# Tuning a minibinder against Desmospora DinB

The target is the putative damage-inducible protein DinB from Desmospora.

Target sequence: MFDLVNPKLPERLSVPFALIENAYTRLTRLVHDMSQEEIDYLGPAGNVNSTATLIQHLAFTDLEYLHCIKGEAIPEALMAEYGPDRTEDERLPVVKGQQVDQLLASYRRVIDLIEDYLQTCTDEDATATVTVPWWPESASVRYVLWHMAGHSMFHQGQIRRLREWYAQEHRS

Starting 66-residue minibinder: MIRIDVTKRHYHVFFYNEDGTNKLAFLTHKRAETNDNLELNKELAVDFYREVFGGEGEVEVEVVYR

This is the structural model for those sequences.
Amino acid sequence: MFDLVNPKLPERLSVPFALIENAYTRLTRLVHDMSQEEIDYLGPAGNVNSTATLIQHLAFTDLEYLHCIKGEAIPEALMAEYGPDRTEDERLPVVKGQQVDQLLASYRRVIDLIEDYLQTCTDEDATATVTVPWWPESASVRYVLWHMAGHSMFHQGQIRRLREWYAQEHRS
Amino acid sequence: MIRIDVTKRHYHVFFYNEDGTNKLAFLTHKRAETNDNLELNKELAVDFYREVFGGEGEVEVEVVYR
């Protein structure tokens, strides 16, 4: 039976976190067999975010949302490893030359940080209010967790398009 | 039902239930995440709707500038 549960977590946090893990599993299946050339591919005109850049972006934004939930600034060491969110020209920082396994492991570490924090929470925390500074209104903790999963699924649509374009250009 | 609110820096994508209530929403940075490409954002929203919510048939996307 398919089910979305994590027995380490409070019941009300278990399902939304399981969605994040499911999105990560789907991302892994989508990208695990990509060559370095495909993971770094910038689209047919060379001007779109690569799969590598998008994976790093997902890791950073999940880290950012975790710290909104905690009500804390991102620690300097984590900001140095995962950030910044954008360059001066408002582009995602380019990631190139990192192996897919390294990118996935780096993202897994952020997901582990989220799980670790949620293990300290209670069911009552699931509906606590979070202020996300760039959002038009506040949200519950569990809604922010869902947003992380949905954000990953949305960018996986971009990755599928990159894969399709890459295959067309490398047809043998 | 999909609505995309276009602001200075973001696309704000809303997904609605049949009764008109908001099902879910999320934000993306226009330039950084989608290269200022509204048409791509529409396509990704429709793909998301169909894959995640199991939606079928014609999917209407409303664009609103804020």

The site on DinB has a largely nonpolar helical face (Tyr143, Trp146, Gly150, Met153 and Phe154), a polar region around Asn49, His57 and His155, and loops carrying Glu90, Arg91, Trp134 and Trp135. The binder meets it mainly with its third strand, the following loop and its helix.

All structures and effects on binding described here are computed rather than measured. Each design is compared with the baseline, the best design up to that point.

## 1. R31K/L40I

With R31K/L40I, the modelled interaction gets weaker. In the binder's loop, Lys31 keeps arginine's hydrogen bond to the backbone of target Asp89, while helix position 40 stays peripheral. The cost may lie nearby: binder Ala32 and Glu33 lose backbone hydrogen bonds, and binder Asp47 loses its salt bridge to target Arg161.

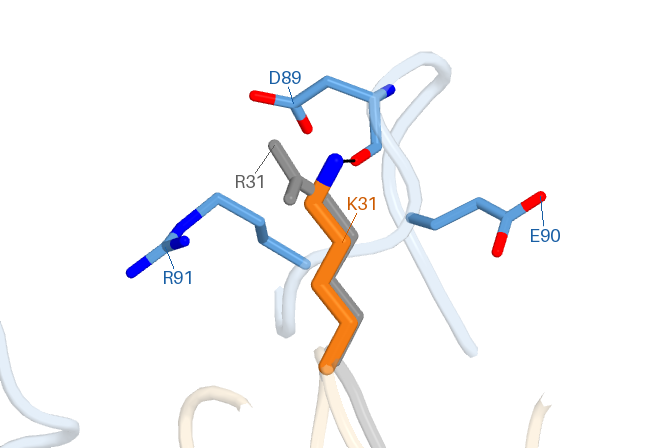
R31K beside target Asp89, Glu90 and Arg91, with the old side chain gray, the new one orange and target residues blue. These views use one predicted model apiece and draw its polar contacts as dashes; a bond that most other predictions lack is treated as absent in the text.

## 2. L27V/E43L

The L27V/E43L design is predicted to bind more weakly. Binder strand position 27 only grazes the target with either side chain. On the binder's helix, Leu43 still rests against target Arg161 but cannot form glutamate's salt bridge, a possible source of the loss.

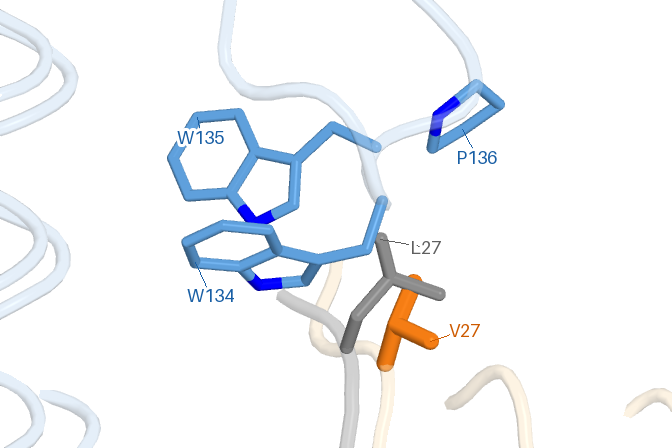
L27V near target Trp134, Trp135 and Pro136.

## 3. E33A/F48L

The modelled interface deteriorates with E33A/F48L. Binder Ala33 keeps its backbone hydrogen bonds but no longer reaches target His57 or His155. In the binder's helix, Leu48 retains target Met153 and Phe154 but loses Gly150. Both mutations shrink a contacting side chain, so either could be responsible.

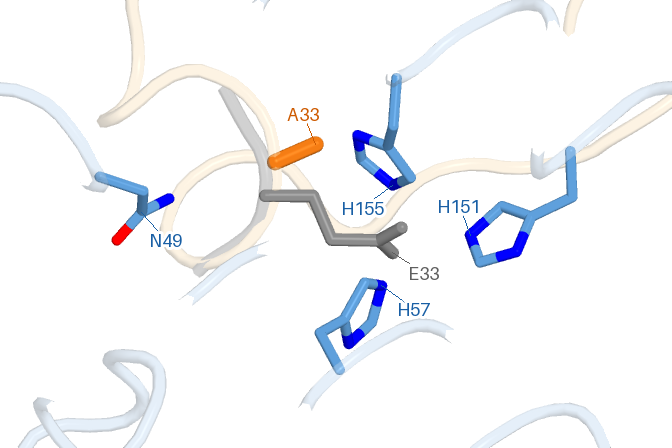
E33A among target Asn49, His57, His151 and His155.

## 4. L27T/V59I

L27T/V59I makes the modelled interaction stronger, and both mutations enter the baseline. Where leucine made only glancing contact, binder Thr27 lies against target Trp134 and Trp135 and forms a backbone hydrogen bond to His147. Binder His10 also gains contact with target Trp134. Binder loop position 59 makes no lasting contact, so Thr27 is the likelier contributor, although it is not tested alone.

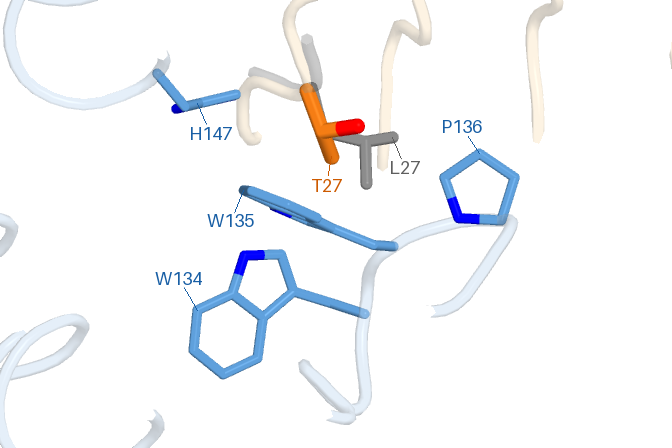
L27T with target Trp134, Trp135, Pro136 and His147.

## 5. A25L/E43W

With A25L/E43W, predicted binding is much weaker. Binder Leu25 adds contact with target Trp135, but binder Trp43 gives up the salt bridge to target Arg161 and finds no steady partner. The binder shifts, and its Thr27 and His29 lose hydrogen bonds to target His147 and Glu90. The added bulk may be incompatible with the earlier pose.

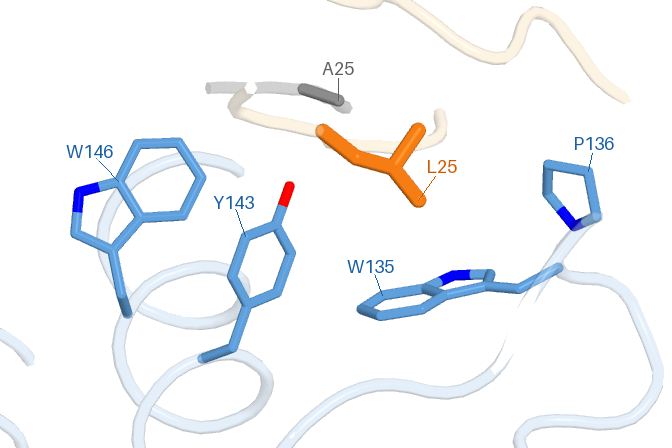
A25L near target Trp135, Pro136, Tyr143 and Trp146.

## 6. N35D/N37D

The modelled interface deteriorates sharply with N35D/N37D. In the baseline's loop, Asn35 brushes target Asn47, Val48, Asn49 and Arg91, while binder Asn37 has no stable contact. Two extra negative charges might disturb this loop, but the variant cannot be placed reliably, so the cause is uncertain.

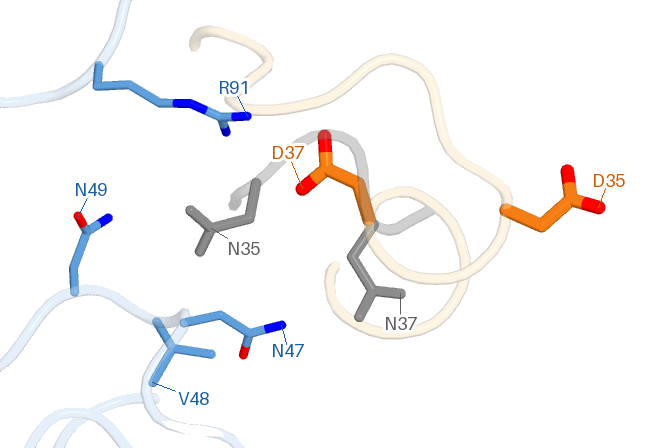
N35D/N37D laid onto the earlier pose, near target Asn47, Val48, Asn49 and Arg91.

## 7. A25K/A32Y/L44A

The A25K/A32Y/L44A design is predicted to bind far more weakly. Its pose is uncertain, leaving only the old contacts as clues. Binder Ala32 nestles against target Arg86, Arg91 and Leu92, where tyrosine may not fit. Binder Leu44 covers target Phe154, Gly157 and Gln158, which alanine probably cannot do. The new charge at binder position 25, beside target Tyr143, could also contribute.

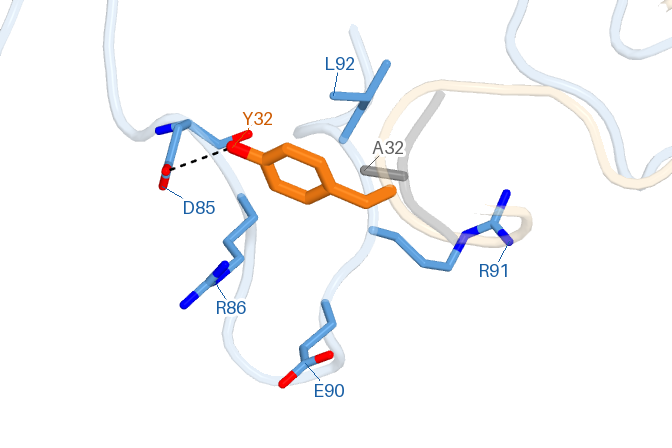
A32Y with target Asp85, Arg86, Glu90, Arg91 and Leu92.

## 8. N35V/A45T

N35V/A45T greatly weakens the modelled interaction. Binder Val35 loses asparagine's light contacts, and Thr45, like alanine, only skims target Phe154. Elsewhere, binder His29 loses target Arg86 and Glu90. The direct contacts do not explain so large a drop, though this result and design 6 together suggest that Asn35 helps shape the binder's loop.

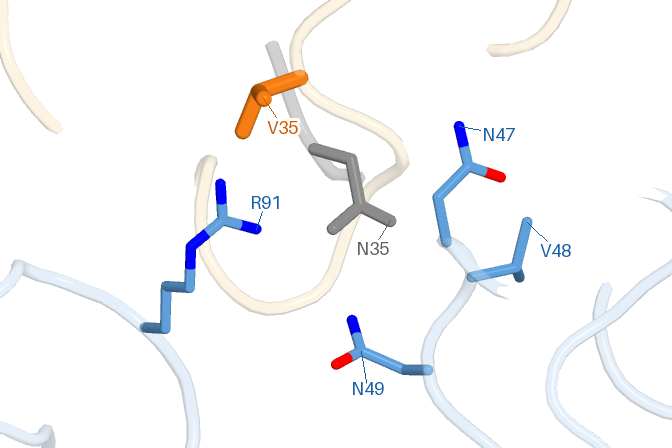
N35V near target Asn47, Val48, Asn49 and Arg91.

## 9. F26W/T27L

With F26W/T27L, the modelled interaction gets much stronger, and this design becomes the baseline. Previously, binder Phe26 filled the pocket formed by target Trp146, His147, Gly150 and Phe154. Binder Leu27 now takes that pocket, while Trp26 lies against target Trp135, Pro136, Glu137 and Tyr143.

The neighbours trade roles too. The backbone hydrogen bond to target Tyr143 passes from binder Ala25 to Trp26, and contact with target Trp146 passes from binder Leu24 to Ala25. The strand appears to slip by one residue. Because side chains alternate sides along a strand, this would explain why Leu27, marginal in the starting design, now points into the pocket.

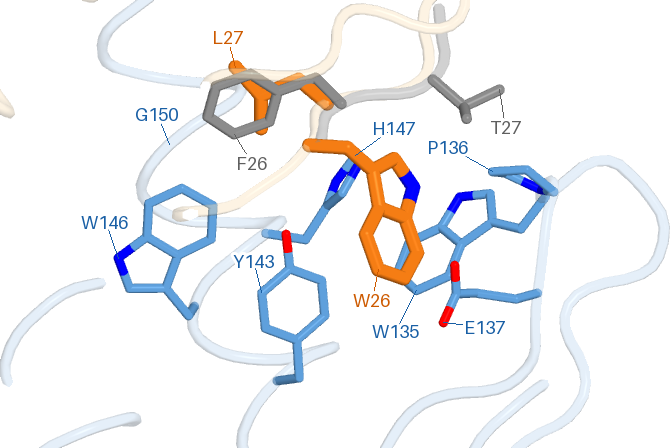
F26W/T27L, with the old binder laid onto the new pose, among target Trp135, Pro136, Tyr143, Trp146 and His147.

## 10. L44A/F48L

Predicted binding is weaker for L44A/F48L. On the binder's helix, Ala44 keeps target Phe154 but loses Gly157 and Gln158. Binder Leu48 keeps target Met153 but loses Trp146, Gly150 and Phe154. The smaller side chains probably leave the target helix less well covered, in keeping with designs 3 and 7.

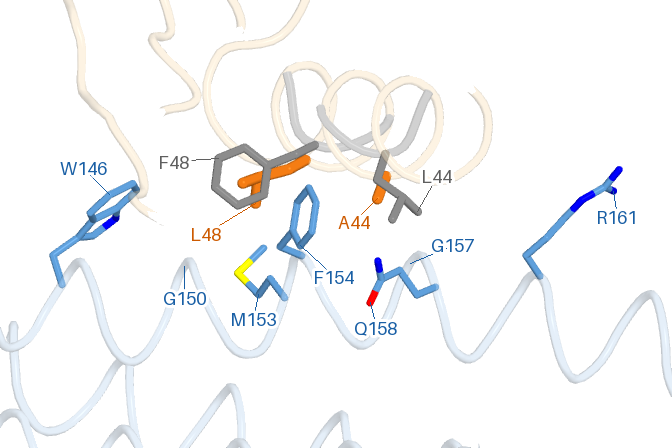
L44A/F48L facing target Trp146, Gly150, Met153, Phe154, Gly157 and Gln158.

## 11. H29F/N41H/E43D

The modelled interface improves with H29F/N41H/E43D, and all three mutations are carried forward. Binder Phe29 keeps histidine's contact with target Phe154 and adds His151. From the binder's helix, His41 settles against target Phe154, which asparagine hardly reached. Binder Asp43 loses the salt bridge to target Arg161, so that bridge is dispensable here, perhaps because the added ring packing outweighs it.

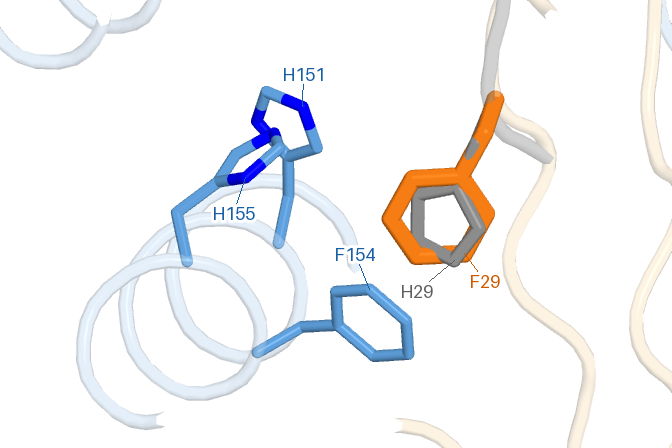
H29F beside target His151, Phe154 and His155.

## 12. H10Y/A32S

H10Y/A32S leaves predicted binding about the same, and the baseline stands. On the binder's second strand, Tyr10 meets target Trp134 as histidine did. Binder Ser32 loses target Arg86 and Leu92 but keeps Arg91 and the backbone hydrogen bond to Asn49, suggesting that another small residue can serve here.

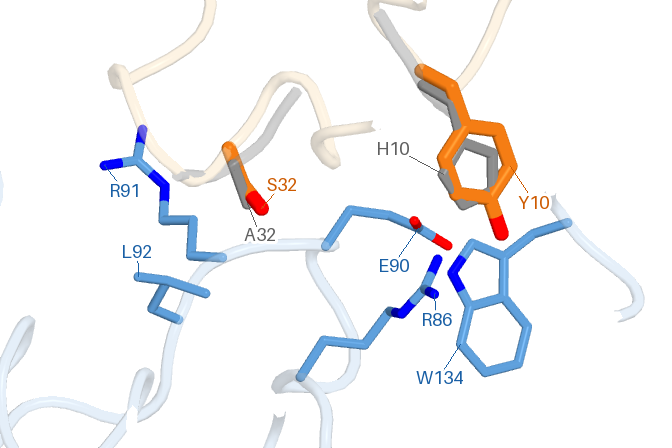
H10Y/A32S with target Arg86, Glu90, Arg91, Leu92 and Trp134.

## 13. F14I/E33L

The modelled interaction gets weaker with F14I/E33L. Binder Ile14 loses phenylalanine's contact with target Pro136. Binder Leu33 abandons the hydrogen bonds to target Asn49, His57, His151, His155 and Gln158 and moves to Glu90. Binder Ala32 also loses its bond to target Asn49. Both the displaced loop and the lost strand contact may matter.

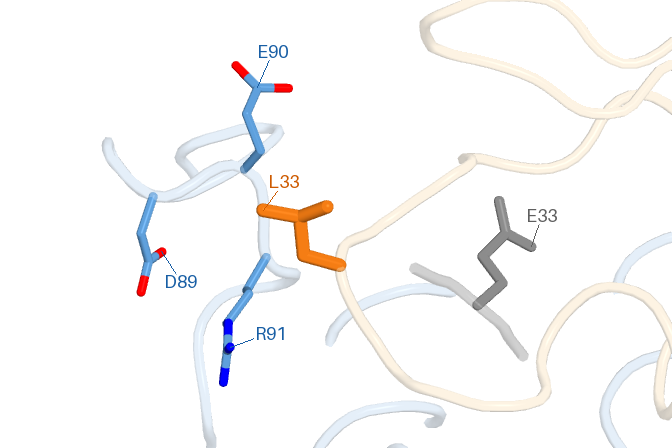
E33L, with the old binder laid onto the new pose, near target Asp89, Glu90 and Arg91.

## 14. L27V/K30Q

The modelled interface holds steady with L27V/K30Q, which is not adopted. Binder Val27 stays against target Trp146 and His147, exchanging Gly150 and Phe154 for His151. Binder Gln30 replaces lysine's salt bridges to target Glu64 and Asp85 with a hydrogen bond to Arg86. The new contacts may roughly offset those lost.

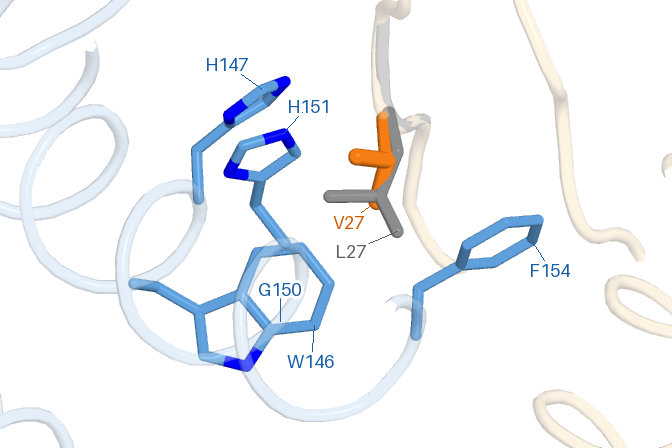
L27V among target Trp146, His147, Gly150, His151 and Phe154.

## 15. W26F/A32S

The W26F/A32S design is predicted to bind about as tightly as the baseline, which is retained. Binder Phe26 reproduces tryptophan's contacts, and Ser32 behaves as in design 12. Phenylalanine does not return to its old pocket, so the shifted strand evidently does not require tryptophan.

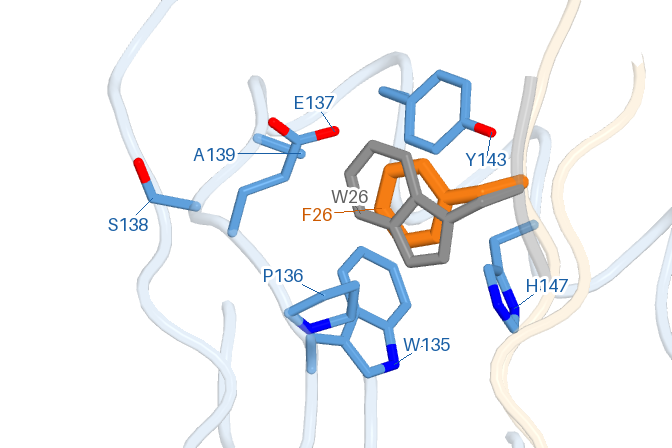
W26F beside target Trp135, Pro136, Glu137 and Tyr143.

## 16. H10K/W26F

With H10K/W26F, the modelled interaction is essentially unchanged, and neither mutation is kept. Binder Lys10 still leans on target Trp134, while binder Phe26 keeps tryptophan's partners and adds target His147. Binder Glu33 loses its backbone hydrogen bonds, perhaps offset by extra packing against target Trp134 and His155.

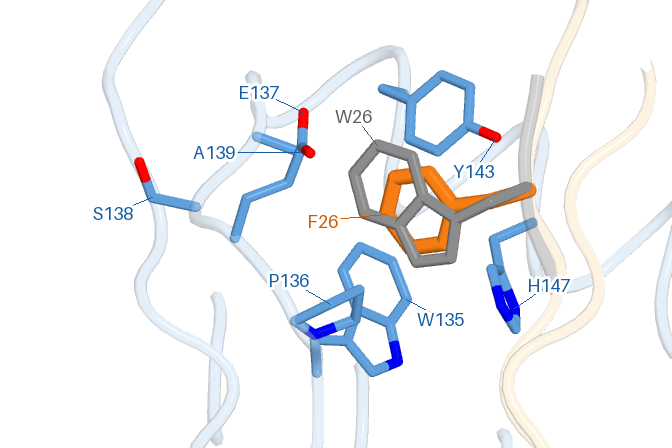
W26F with target Trp135, Pro136, Tyr143 and His147.

## 17. E33W/A45L

E33W/A45L weakens predicted binding. Binder Trp33 leaves the target's histidine cluster and makes only a backbone hydrogen bond to target Arg91, while binder Ala32 again loses target Asn49. Binder Leu45 gains contact with target Phe154, but binder Leu27 loses it. The indole ring is plausibly too large for glutamate's niche.

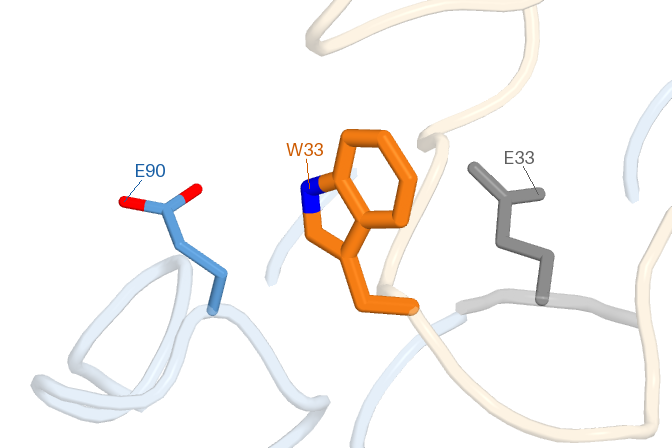
E33W, with the old binder laid onto the new pose, near target Glu90.

## 18. E33V/H41M

Predicted binding is about the same with E33V/H41M, so the baseline remains. Binder Val33 lacks glutamate's hydrogen bonds to the target histidines, yet still sits against target His57 and His155 and keeps the backbone bonds to Asn49 and Gln158. Binder Met41 preserves contact with target Phe154. Set beside alanine, leucine and tryptophan, valine suggests that fit at position 33 matters more than charge.

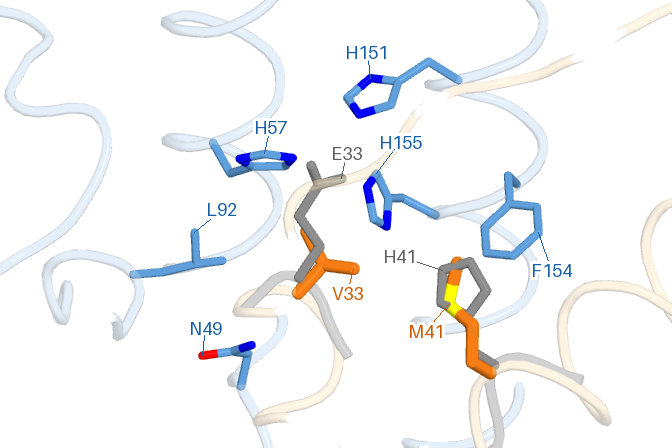
E33V/H41M among target Asn49, His57, His151, Phe154 and His155.

## What DinB wants from a binder

The best design overall is design 11, which has a confidently modelled interface and is predicted to bind far more tightly than the start. It carries F26W/H29F/N41H/E43D/V59I, with position 27 restored to leucine.

Final sequence: MIRIDVTKRHYHVFFYNEDGTNKLAWLTFKRAETNDNLELHKDLAVDFYREVFGGEGEIEVEVVYR

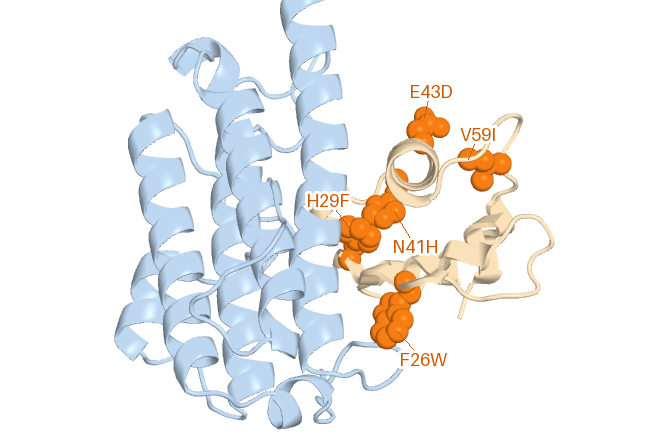
The final complex, with the target pale blue, the binder pale orange and side chains that differ from the start as orange spheres.

The predictions favor a binder strand with hydrophobic side chains on both sides. Binder position 26 suits tryptophan or phenylalanine against target Trp135, Pro136 and Tyr143, while binder position 27 suits leucine or valine beside target Trp146 and His147. Target Phe154 is best surrounded by substantial side chains: the binder's Phe29, Leu44 and Phe48, with histidine or methionine at 41.

In the binder's loop, the predictions favor alanine or serine at 32, glutamate or valine at 33, and asparagine at 35, all near target Asn49. Binder position 10 is more permissive, and salt bridges from positions 30 and 43 can be given up when other contacts are gained.

The changes to avoid are shrinking binder Leu44 or Phe48, replacing Asn35, putting a bulky ring at 32, placing alanine, leucine or tryptophan at 33, and making 43 large and hydrophobic. Each appears only alongside other mutations, so these cautions are inferences from combined predicted effects.